# Minibinder design against a Chitinophagaceae T9SS type A sorting domain-containing protein

Target sequence: MKYFYKILLLFFVFCCINANSYASNDGVFPDKIIRLVQCYPNPAVASINFEIPIQTEKSYILSIYNFIGKKVDEMRLNNGRTTVQLDNYFRGLYVYQVRDKQGELIESGKFQVIR

Starting binder: SVSEDEVEAFAALKDEAIREVERRARESRDPGMRDNLRRFMRAMRRLDRLNRRLARLHARGAGSPRARRRIRRVERRILRARDVLGRAYRAVMQ

Backbone model:
């Protein structure tokens, strides 16, 4: 019994080290590290795509906010590509938020609409 | 009403929007652009202060009628400040 907890502690330390290796960089989150949703083109003109390239049965809720903070769109995202038409969007900066069914924020990003 | 997600979305874009507006103003030959930039920055700071005030009021709780009245008053000011900021933003960016 005496060595069992020592082995368990070593295993726990090993798992913590590996978890730290998968942790994001110190306060720097490059766009390219593990994104659920790919948002393109950016900047966008007529339309923009939100794509979930991984195979999943989960669905998510996409919310889009304009610069002022007002929600301008909300829709479901599934595996694959979802295209949003920008006909009624003003030129400028937008943020999007991707949430699961429980309302947990999974991912966010920004895009710009130009003409 | 003003949701927490809306406040967070504004906060996420604030610094980038300021940089974009400042860049646009530097590139413009419009003689009124200095005034437009000044109005934009003032409207930005006002909305930011109001959003932070709303967050503090929610953190204190909304259990009493008086607390709910303060929250509603700040929300109305936020909605008006959003309109002002939107106009100021378009004045710089078009």

All structures and effects described here came from computation, and none was measured in an experiment.

## The first helix and the target's Y65

The first mutant was D5L+E6Y. Binder D5 had touched the target's Y65 and formed a salt bridge with its R99, while binder E6 had met its Y65 and G69. The pair was predicted to diminish binding. L5 only grazed target Q97 and R99, and Y6 kept G69 alone. Losing the salt bridge and the Y65 contacts probably outweighed small gains elsewhere.

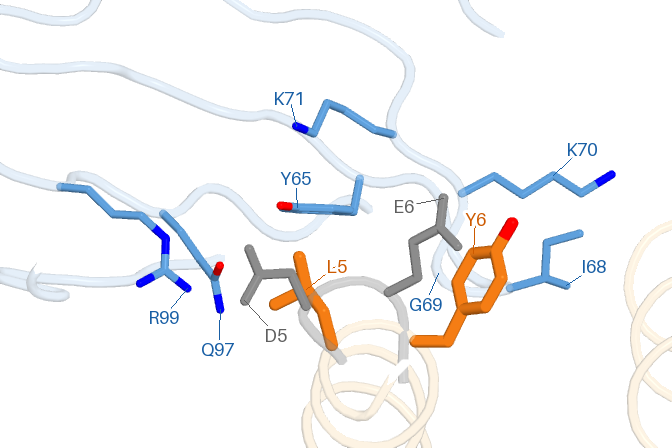
D5L+E6Y near target Y65, G69, Q97 and R99, with old side chains in gray, new ones in orange and target residues in blue. Throughout, dashed lines are the polar contacts of just the one model drawn; the text goes by what most predictions agree on, which may be fewer bonds.

D5Y+A17I changed the same aspartate, along with a binder alanine that touched target F67. Predicted binding stayed about level, and the starting design remained the parent sequence. Y5 lay against target Y65 and R99, and I17 added target L93. Binder E8 took over the salt bridge to R99, which may have compensated for the missing aspartate.

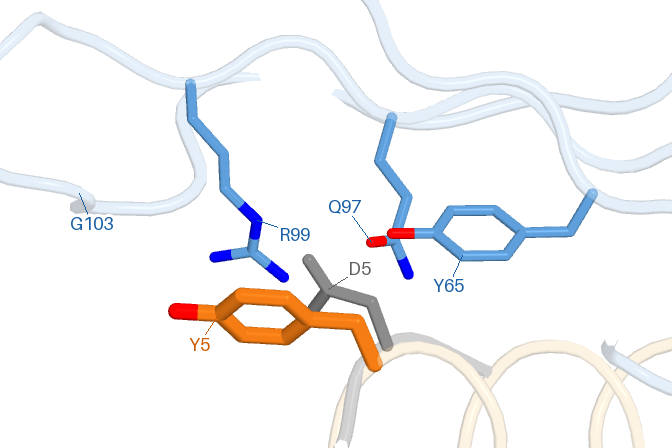
D5Y near target Y65, Q97 and R99, with the old binder superposed on the new pose.

In A9E+L47Q, the replaced binder residues had rested against target Y65 and brushed target I68, respectively. This mutant was predicted to diminish binding sharply. It could not be placed reliably on the target, perhaps because both replacements put polar groups into nonpolar surroundings.

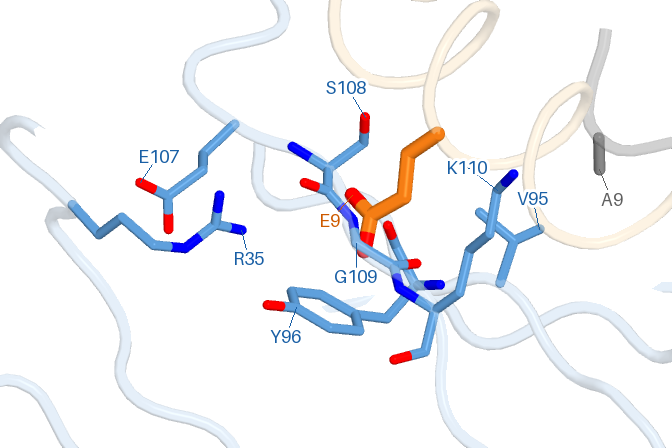
A9E superposed on the earlier design's pose, with target V95, Y96, S108 and K110.

## Toward the target's K110 and R91

A12V+H58F came next. Binder A12 had made a backbone hydrogen bond to target K110, and binder H58 had no consistent target contact. A large boost in binding was predicted, and this became the parent sequence. V12 hardly reached K110 and F58 stayed off the target, but binder Y89 and M93 both gained contact with target F90, and Y89 hydrogen-bonded to the backbone of target R91. The benefit was probably an indirect reseating of the third helix, and neither replacement could be credited alone.

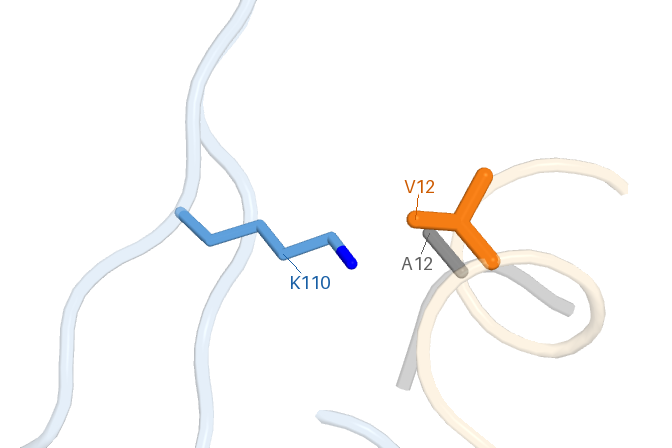
A12V beside target K110, with the old binder superposed on the new pose.

L47V+M93K altered the binder leucine near target I68 and the methionine that touched target F90 and R91 and made a backbone hydrogen bond with the latter. Together they were predicted to diminish binding greatly. V47 lost touch with the target, K93 put a positive charge near R91, and binder Y89 and R90 left F90. Repulsion and lost nonpolar contact were plausible causes.

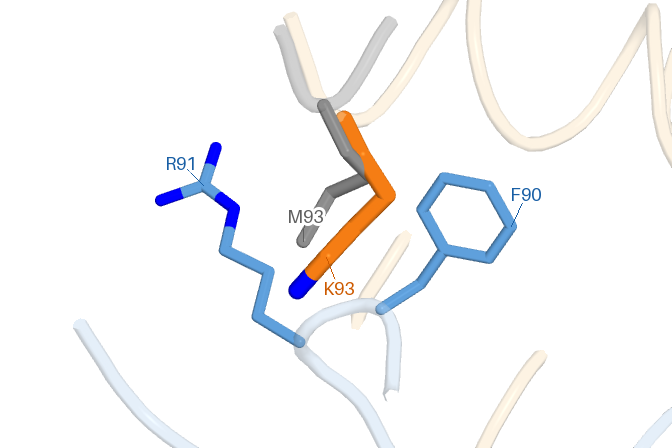
M93K beside target F90 and R91.

## Between the target's Y65, I68 and K110

A9Y+R82T replaced the binder's alanine at target Y65 and its arginine at target I68. Predicted binding fell steeply. No dependable complex emerged; tyrosine may have been too bulky for the alanine's space, or threonine too short to reach I68.

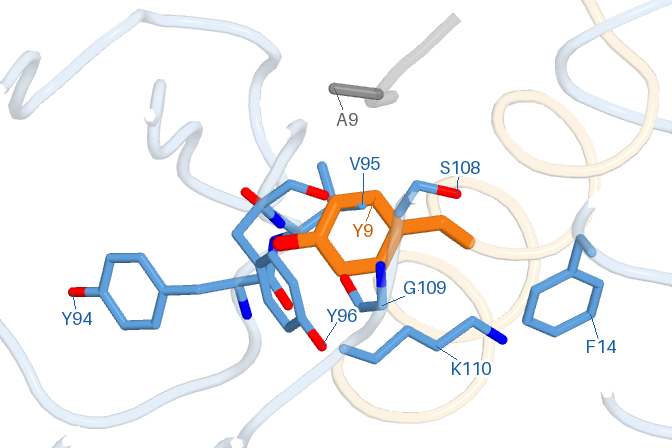
A9Y superposed on the earlier design's pose, with target Y94, V95, Y96 and K110.

Of the binder residues in E4A+E16Q, E4 had no regular target contact, while E16 touched target L93 and formed a salt bridge with target K110. The mutant was predicted to leave binding essentially unchanged and was not carried forward. Q16 kept L93 without the salt bridge, suggesting that this charge pair was dispensable.

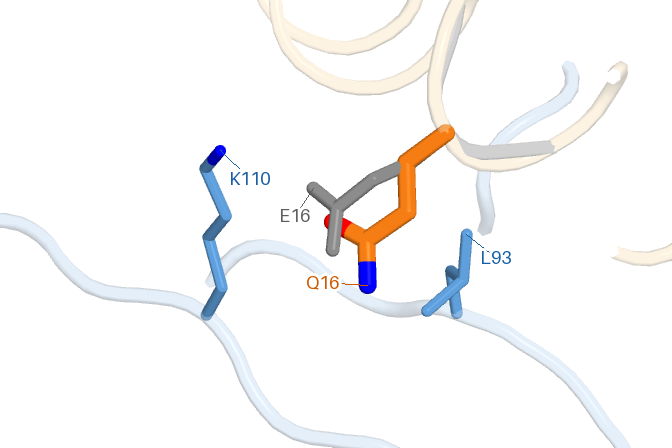
E16Q beside target L93 and K110.

A9D+R82E put acids at the binder positions facing target Y65 and I68. It was predicted to diminish binding severely. The binder's placement was uncertain, although the cost of shielding a carboxylate from water at position 9 offered one possible explanation.

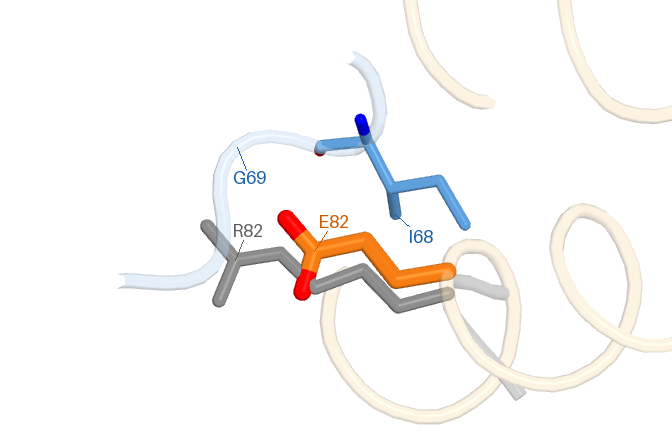
R82E superposed on the earlier design's pose, with target I68 and G69.

With M44L+R82Y, the binder residues touching target F67 and I68, respectively, were exchanged. The prediction was for greatly diminished binding. No trustworthy arrangement was found, but a branched leucine and a rigid ring may have fitted this loop less well than the long, flexible originals.

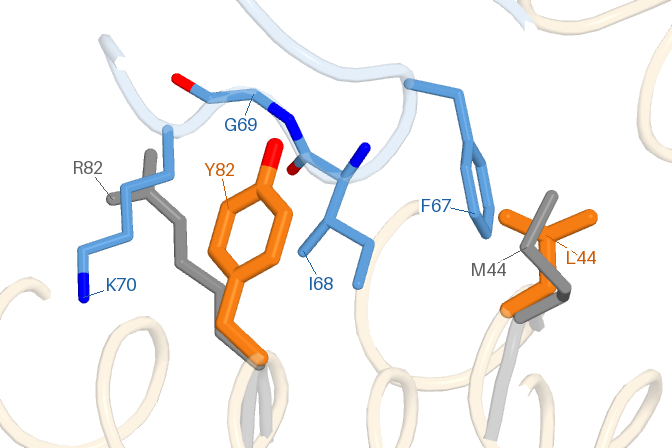
M44L+R82Y superposed on the earlier design's pose, with target F67, I68 and G69.

E4D+D5E swapped the binder's neighboring acids. E4 had been off the interface, whereas D5 in this parent sequence touched target Y65 and Q97 and paired with target R99. The swap was predicted to diminish binding. E5 kept Y65 and the salt bridge but lost Q97, so charge alone seemed insufficient. D4 made no lasting contact, though aspartate may have suited the helix less well.

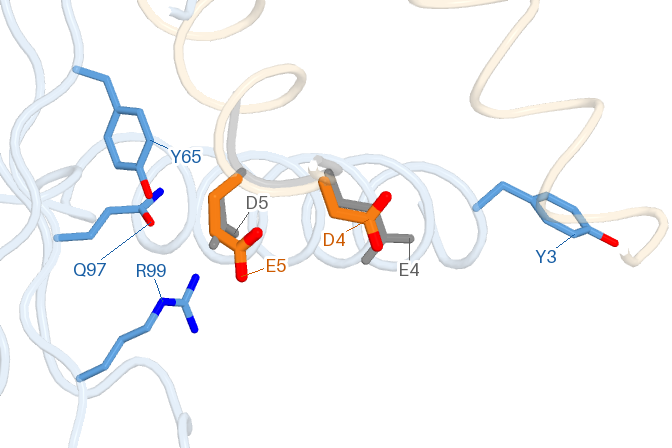
E4D+D5E with target Y65, Q97 and R99.

## The target's F67–I68 loop and adjoining strands

F10Y+F58Y added a hydroxyl to binder F10, which touched target I68, and to binder F58, which lay off the target. Binding was predicted to diminish substantially. The binder shifted, Y10 moved to target F67, and Y58 remained out of contact. Binder Y89 turned toward target G92 and L93, giving up its bond to target R91, and both it and binder M93 lost target F90. Either hydroxyl could have upset nonpolar packing.

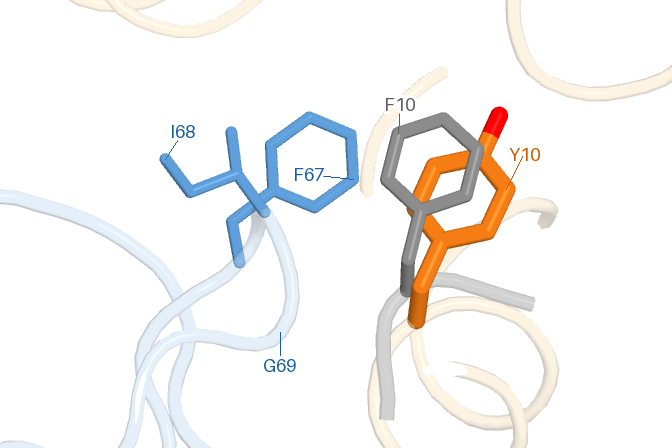
F10Y with target F67, I68 and G69.

F10I+L85Y changed the same phenylalanine, plus the binder leucine against target F67 and I68. A steep drop in binding was predicted. The complex could not be modelled with confidence, possibly because isoleucine left a gap or tyrosine crowded the loop.

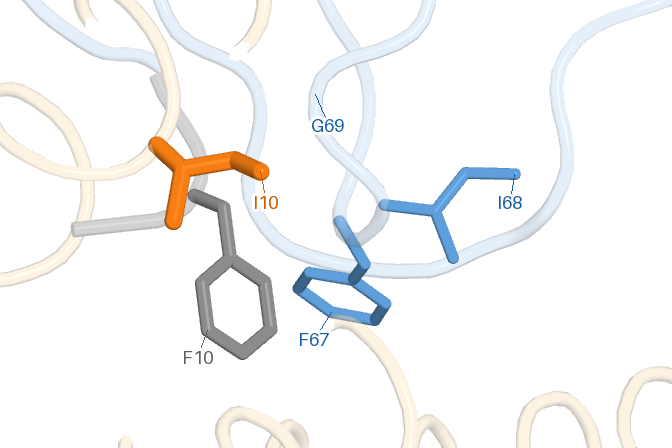
F10I with target F67, I68 and G69.

E8R+L13F combined a binder position lacking steady contact in this parent sequence with the leucine nestled among target F67, L93, Y94, V95 and K110. It was predicted to diminish binding strongly. With no reliable binding geometry, the cause was uncertain: phenylalanine may have overfilled the site, or arginine may have been repelled by target R99.

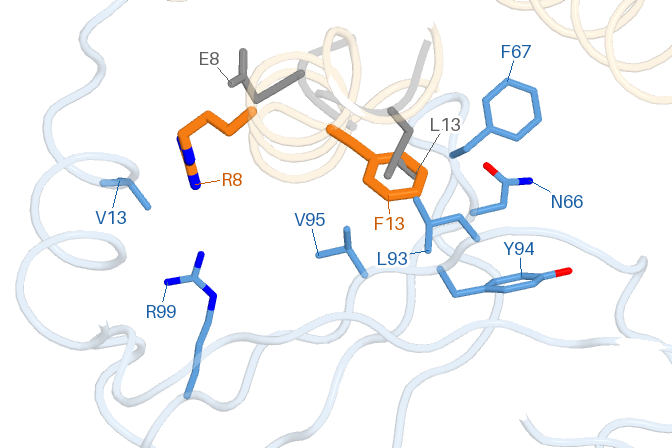
E8R+L13F with target F67, L93, Y94, V95 and R99.

E8L+E16H replaced the binder's unengaged E8 and the glutamate that met target L93 and K110. Diminished binding was predicted. L8 found no partner, and H16 kept L93 but lost the salt bridge. Since the E16Q mutant had tolerated that loss, the contacts did not explain the decline.

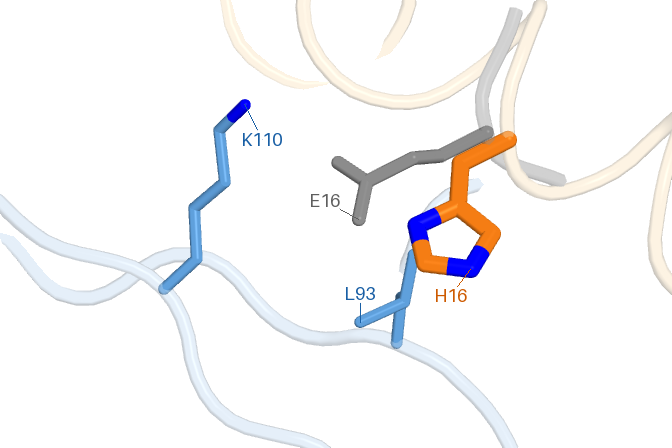
E16H beside target L93 and K110.

In E8W+A62P, neither original binder residue had a steady target contact, and A62 sat in a loop. The combination was predicted to boost binding and became the parent sequence. W8 spread over target V95, Q97 and S108, and binder D5 gained a hydrogen bond to Q97. The broad indole probably covered surface that glutamate and leucine had not. P62 stayed off the target but may have stiffened its loop, so the credit could not be divided.

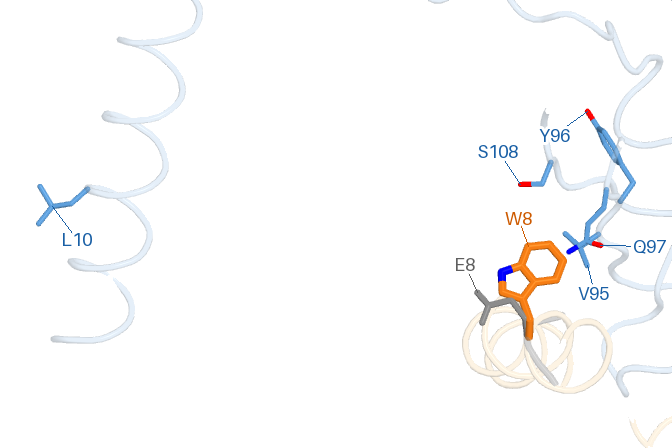
E8W with target V95, Q97 and S108.

F10M+L47N changed two binder residues at target I68, one in firm contact and one marginal. Predicted binding diminished considerably. M10 still touched I68, while N47 did not. Methionine may have lacked the ring's shape, or asparagine may have loosened the binder's helical bundle.

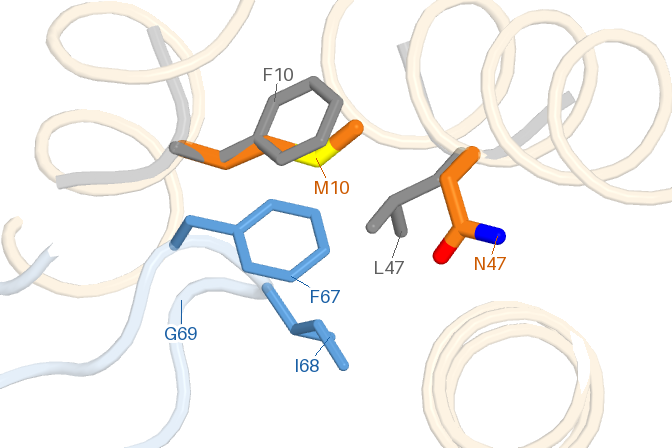
F10M+L47N near target F67, I68 and G69, with the old binder superposed on the new pose.

A9G+L13M altered the binder's alanine at target Y65 and its leucine between target F67 and the L93–V95 strand. This was predicted to diminish binding heavily. G9 lost Y65 and only skimmed target G69 and V95, while M13 traded target K110 for N66. Binder E6 reached target K70 and K71, but binder D5 lost its hydrogen bond to target Q97, and binder M44 and M93 each lost contact. Glycine may have weakened the helix, and methionine may have fitted less snugly.

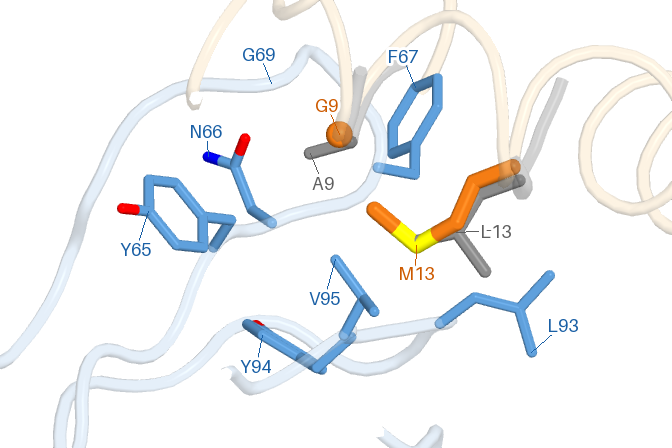
A9G+L13M with target Y65, N66, F67, G69, L93 and V95.

## The design and its interface

The best design carried A12V+H58F+E8W+A62P and was predicted to boost binding greatly over the start.

Final binder: SVSEDEVWAFAVLKDEAIREVERRARESRDPGMRDNLRRFMRAMRRLDRLNRRLARLFARGPGSPRARRRIRRVERRILRARDVLGRAYRAVMQ

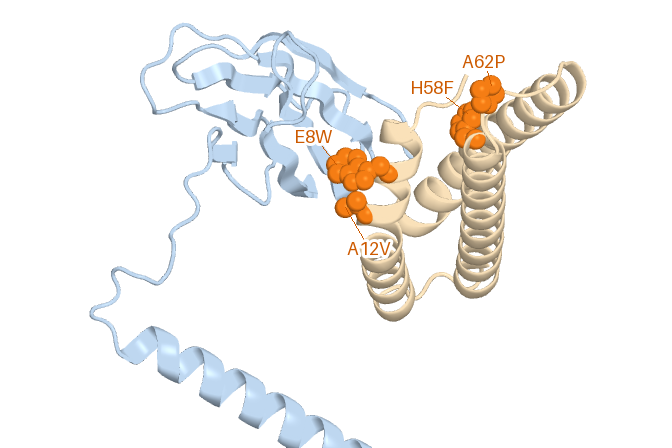
The final complex, with the target in pale blue, the binder in pale orange and side chains differing from the start as orange spheres.

The predictions favored a nonpolar grip on target F67 and I68, supplied by binder F10, L13, A17, F40, M44, L85, Y89 and the long side chain of R82. They also favored alanine at binder position 9 against target Y65, and leucine at 13 against the L93–V95 strand. Every mutant that changed binder position 9, 10, 13, 47 or 82 fared much worse, although replacements always came in pairs, leaving individual blame uncertain.

At one edge, the favored binder had a large aromatic at position 8 over target V95, Q97 and S108, and aspartate at 5 beside target Q97 and R99. At the other, it held Y89 and M93 against target F90 and the R91 backbone, an arrangement that arrived with V12 and F58. The salt bridge from binder E16 to target K110 appeared optional. The predictions argued against added bulk or charge at binder position 9, polar residues at 47, reshaping the side chains around target F67 and I68, and a lysine at binder position 93 next to target R91.